Biochemist: The target is a SPOR domain-containing protein from Arsenophonus, possibly just one domain of it: MVSQNNPANPSSMKSASVATERYFVQIGALSDQAKAAAWQQAVSKKLNTPGRIQPFNNIYRVQLGPFQNAKIAEQIQNKILIELNQSSIIINTK

The starting nanobody, numbered sequentially along its chain, is: DVQLQESGGGLVQAGGSLRLSCAASGSLSSFYEVGWWRQAPGKEREFVARIKSSGSTLLADSVKGRFTISIDSAENTLALQMNRLKPEDTAVYYCFAFDGVQYWGQGTQVTVSS

Structural biologist: Every structure and binding effect here is computed, not measured.

Biochemist: The first candidate is L58P, in CDR2, where leucine rests against the target's N78, L81 and I82. Does it lose affinity?

Structural biologist: Yes, a large loss is predicted, and no reliable binding arrangement emerges. Proline probably covers that helical patch poorly and may distort the binder's backbone.

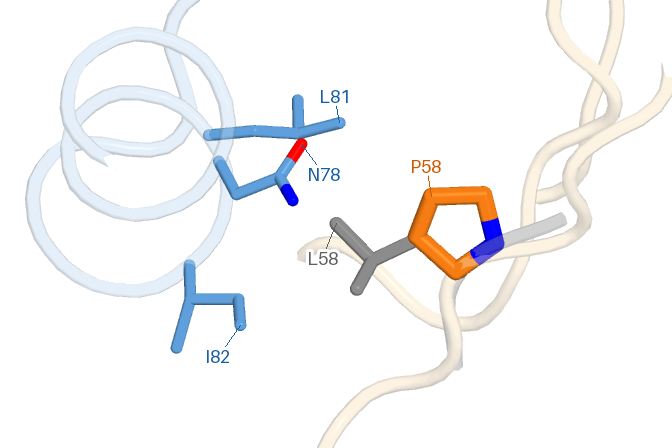
L58P laid onto the parent's pose near target N78, L81 and I82, with the old side chain gray, the new one orange and target residues blue. Dashes in these pictures mark polar contacts in a single prediction; the discussion ignores those that don't recur across predictions.

Biochemist: Next is Y32F+S56N. In CDR1, Y32 touches target I89 and hydrogen-bonds to Q77 and the I90 backbone; in CDR2, S56 hydrogen-bonds to target E74. Stronger than the parent, or weaker?

Structural biologist: Weaker, by prediction. F32 makes no lasting contact, and N56 only grazes E74. Both replacements remove a hydroxyl, so either could be responsible.

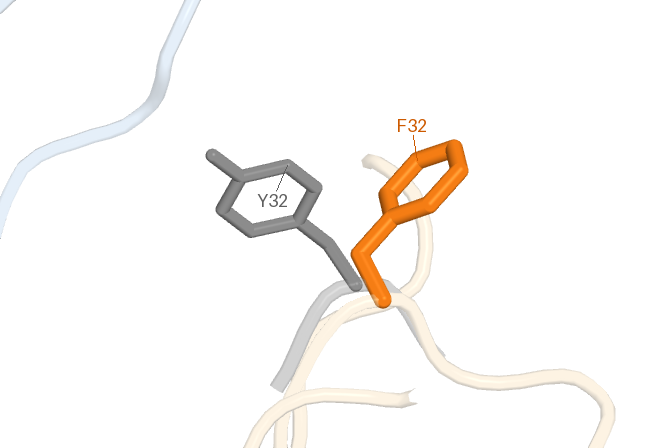
Y32F, with the parent laid onto the new pose and no target residue close enough to draw.

Biochemist: Does S56N+F98L damage the interface? It changes that serine again, along with a CDR3 ring lying against target S87, S88 and I89.

Structural biologist: Yes, binding likely suffers. The nanobody docks differently, with L98 against target W39 and N56 disengaged. The original site may depend on either old side chain.

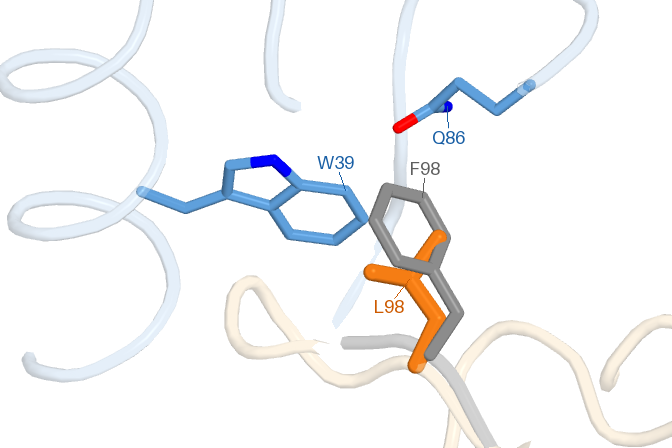
F98L near target W39 and Q86, with the parent laid onto the new pose.

Biochemist: In R50K+D99L, CDR2's R50 hydrogen-bonds to target N78, while CDR3's D99 has no stable partner. Is affinity lost?

Structural biologist: Yes, heavily in the prediction, with no dependable docking. Lysine keeps the charge but may lack arginine's reach and bonding geometry, though D99L could also contribute.

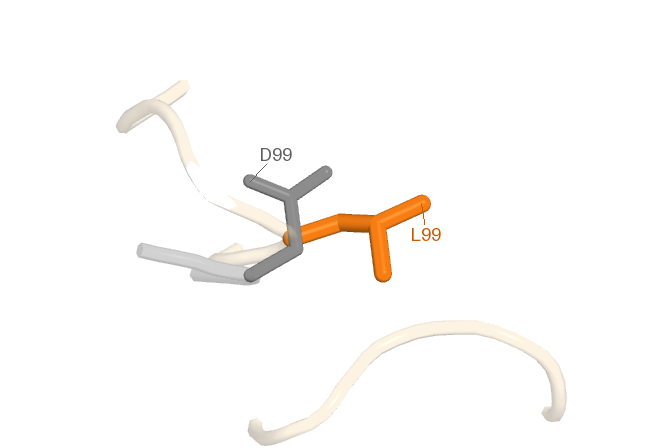
D99L laid onto the parent's pose, with no target residue close enough to draw.

Biochemist: Y32E+Q102R changes the tyrosine beside target Q77, I89 and I90, plus a CDR3 glutamine without lasting contacts. Stronger or weaker?

Structural biologist: A weaker binder is expected. E32 is disengaged, although R102 hydrogen-bonds to target S87, binder R45 makes a backbone hydrogen bond with N85, and binder R50 forms a salt bridge with E74. These gains apparently don't offset the tyrosine's lost contacts.

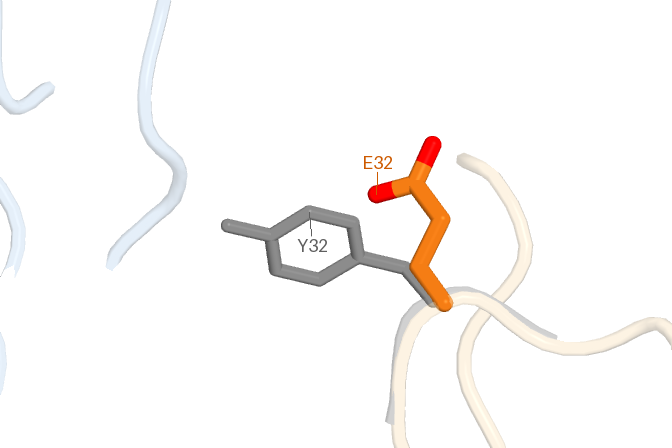
Y32E, with the parent laid onto the new pose and no target residue within drawing range.

Biochemist: Can you tell me whether R50F+K52N harms the interface? R50 bonds to target N78, and its CDR2 neighbor K52 has a salt bridge to E74 and a hydrogen bond to Q77.

Structural biologist: Binding likely suffers badly, and the complex cannot be placed reliably. Removing both positive charges near the acidic E74 is a plausible cause.

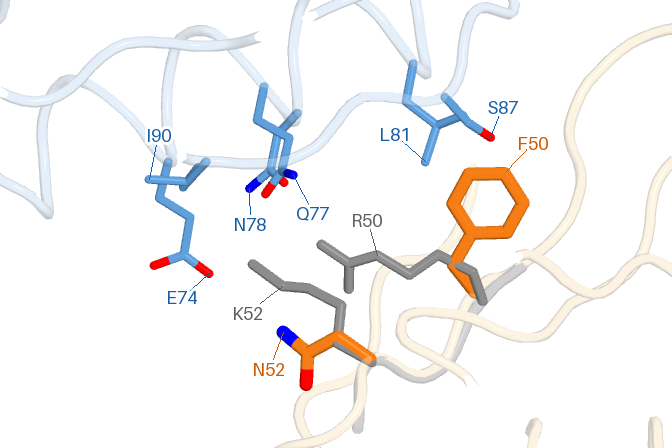
R50F+K52N laid onto the parent's pose near target E74, Q77, N78 and L81.

Biochemist: Does S56K+Q102E lose affinity? S56 bonds to target E74, while Q102 has no regular partner.

Structural biologist: Yes, the computed loss is large, with no trustworthy arrangement. Lysine complements E74 in charge but may be too long here; the added glutamate could matter too.

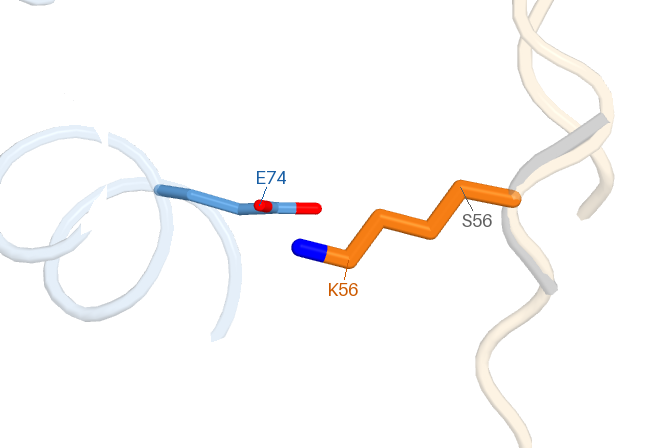
S56K laid onto the parent's pose beside target E74.

Biochemist: Y32P+E33I replaces the tyrosine contacting target Q77, I89 and I90, and the glutamate hydrogen-bonded to target S87. Stronger or weaker?

Structural biologist: Far weaker, as modelled, and without a convincing pose. Neither new side chain can hydrogen-bond, and proline may reshape CDR1.

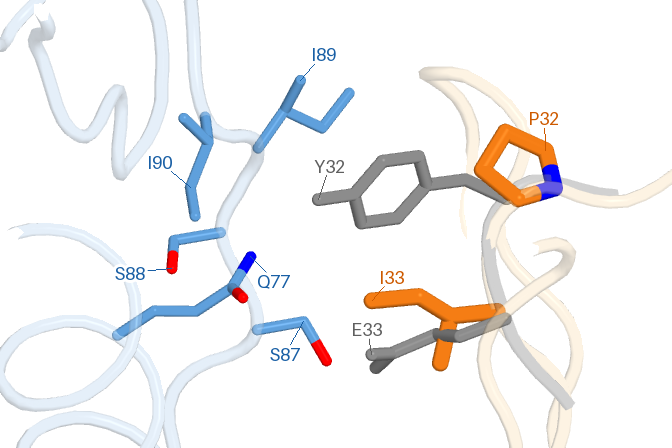
Y32P+E33I laid onto the parent's pose near target Q77, S87, I89 and I90.

Biochemist: Would F31L+L59F damage the interface? These CDR1 and CDR2 residues have no persistent target contacts.

Structural biologist: No, it likely benefits binding, and this becomes the parent. L31 stays clear of the target and F59 just brushes its I82, so contacts hardly explain the gain.

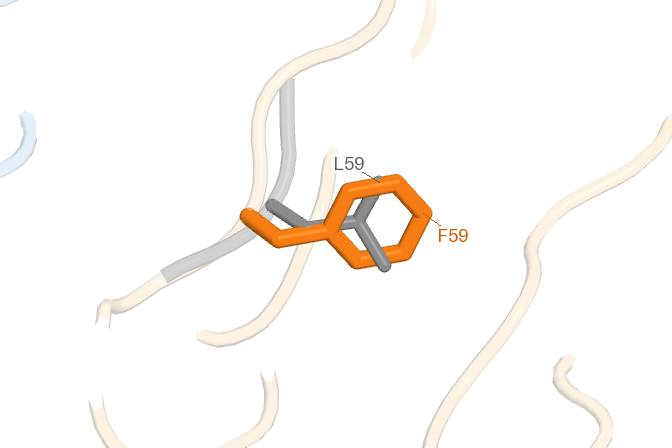
L59F, with no target residue close enough to draw.

Biochemist: Now Y32Q alone. In this parent, Y32 bonds to target Q77 and lies against I89. Is affinity lost?

Structural biologist: Yes, a large drop is predicted. Q32 finds no stable partner, and binder F98 leaves target S88. Binder R45 gains a bond to N85, and R50 and K52 make new contacts with E74. In this setting, glutamine seems unable to hold CDR1 against the target.

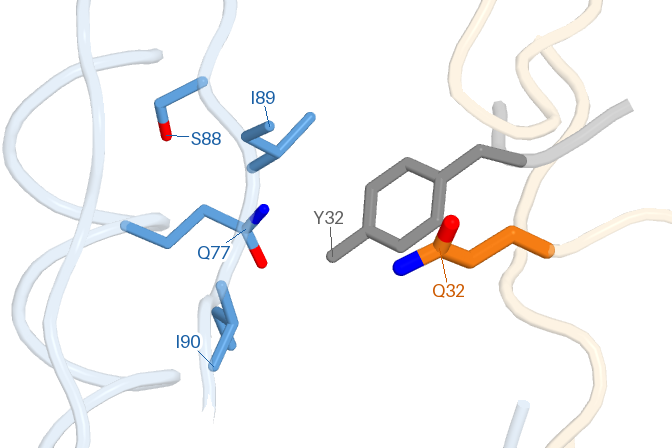
Y32Q with target Q77, S88, I89 and I90.

Biochemist: Y32R+Q102A replaces that same tyrosine and a glutamine now skimming target S87. Which way does binding go?

Structural biologist: Much weaker, in the prediction, with no settled pose. Arginine may fit poorly beside target I89, and alanine cannot offer S87 a side-chain hydrogen bond, but their effects aren't separated.

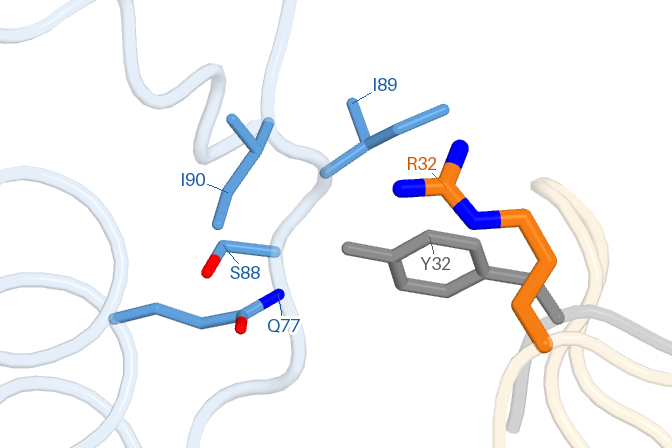
Y32R with target Q77, S88, I89 and I90.

Biochemist: Does F98H harm the interface? The phenylalanine currently sits against target S88.

Structural biologist: No, binding likely improves, and H98 is carried forward. It lightly touches target S87, S88 and I89. A smaller, polar ring may suit these serines, though such faint contacts leave the reason uncertain.

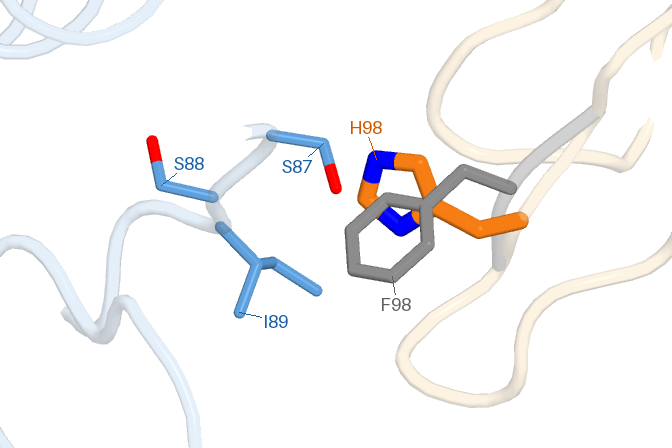
F98H with target S87, S88 and I89.

Biochemist: In CDR3, F96 leans on target S87 and D99 now grazes I89. Does F96Y+D99Y lose affinity?

Structural biologist: Yes, the expected loss is large. Neither tyrosine holds a contact, although binder R45 gains a backbone bond with target N85. The added bulk at either position may displace the loop.

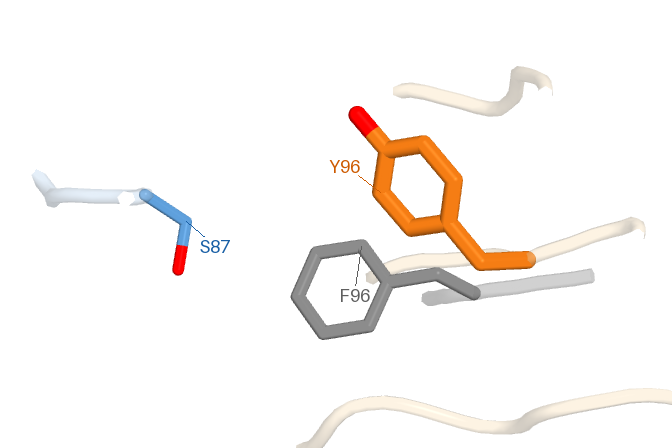
F96Y with target S87.

Biochemist: S56L+F59M changes the serine bonded to target E74 and the ring brushing I82. Stronger or weaker?

Structural biologist: Weaker, as computed. M59 still brushes I82, but L56 merely skims E74, and binder K52 loses its salt bridge there. Leucine cannot hydrogen-bond to the carboxylate, which makes it the likelier cause.

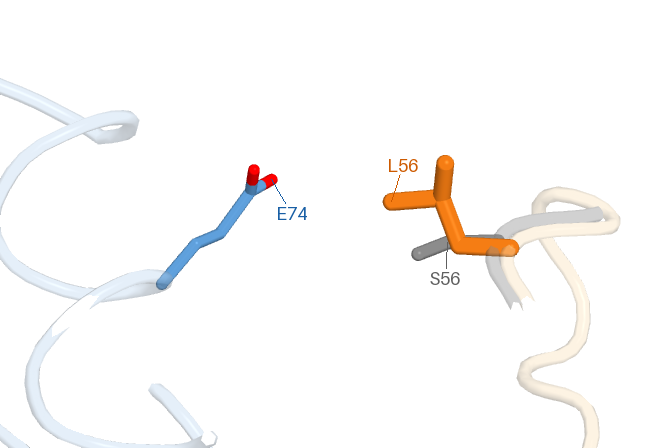
S56L with target E74.

Biochemist: Would L58S damage the interface? That leucine still covers target N78, L81 and I82.

Structural biologist: Yes, binding likely suffers severely, and no credible pose appears. Serine and proline both fare badly here, suggesting that the patch needs leucine's hydrophobic bulk.

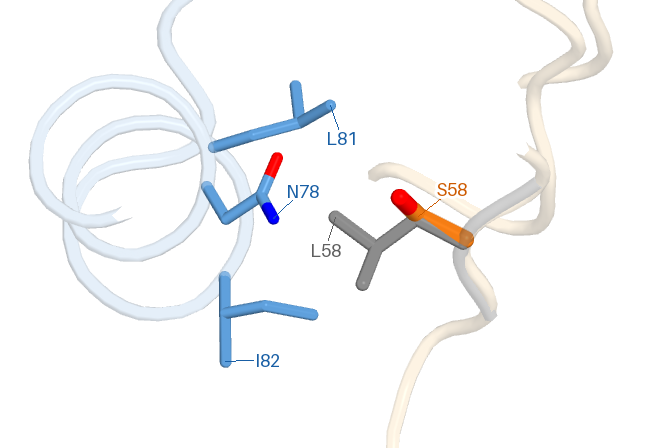
L58S laid onto the parent's pose near target N78, L81 and I82.

Biochemist: Now Y32Q+Q102K. Y32 touches target I89 and bonds to Q77 and the I90 backbone, while Q102 now bonds to S87. Is affinity lost?

Structural biologist: No, it is predicted to rise, and both replacements stay. Q32 keeps the tyrosine's contacts and also nestles against I90, while K102 keeps the S87 bond. Binder E33 gains a bond to Q77 and framework W37 reaches Q86 and S87, though K52 loses its E74 salt bridge. Y32Q alone fared badly before H98 was present, so glutamine may need K102, H98 or both.

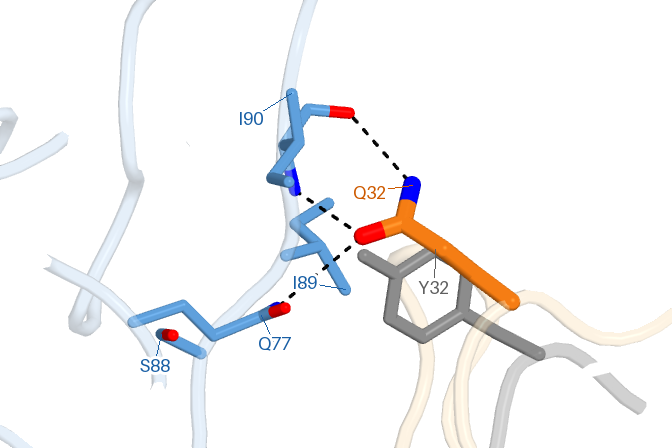
Y32Q with target Q77, S88, I89 and I90.

Biochemist: Which design is best overall?

Structural biologist: That one, F31L+Y32Q+L59F+F98H+Q102K, with a confidently modelled interface and far better predicted binding than the start: DVQLQESGGGLVQAGGSLRLSCAASGSLSSLQEVGWWRQAPGKEREFVARIKSSGSTLFADSVKGRFTISIDSAENTLALQMNRLKPEDTAVYYCFAHDGVKYWGQGTQVTVSS

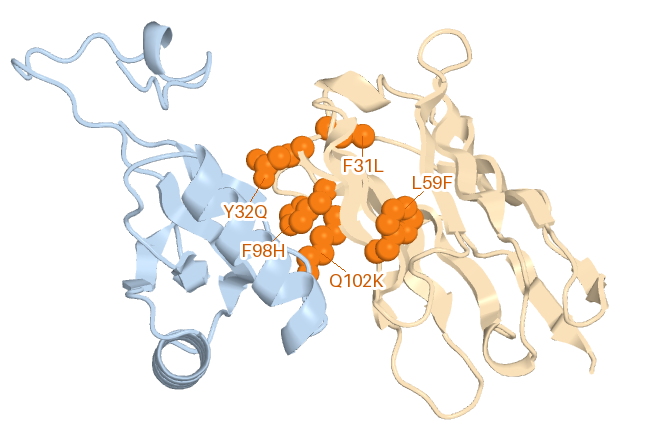
The final complex, with the target pale blue, the binder pale orange and side chains differing from the start as orange spheres.

Biochemist: What does this target want from a binder?

Structural biologist: The predictions favor hydrophobic cover for its helical L81 and I82, from binder L58 and framework W37 and F47, although those two are never varied. On the same helix, target E74, Q77 and N78 suit positive and polar partners: R50, K52 and a small hydroxyl at 56.

Along the target's loop and strand, the modelled binder meets N85 through backbone bonds from R45 and F47, and S87 to I89 through the rings of F96 and H98, with K102 donating a bond to S87. Position 32 should bridge target Q77 and the I90 backbone, using tyrosine, or glutamine when accompanied by H98 and K102. Binder E33 also bonds to Q77. L31 and F59 are favored as a pair, for unclear reasons.

The clearest things to avoid are proline or serine at 58, and glutamine at 32 without those companions. The predictions also disfavor larger residues at 56, replacing R50 or K52, tyrosines at 96 and 99, leucine at 98, and phenylalanine, proline or charged residues at 32, though that evidence comes only from paired replacements.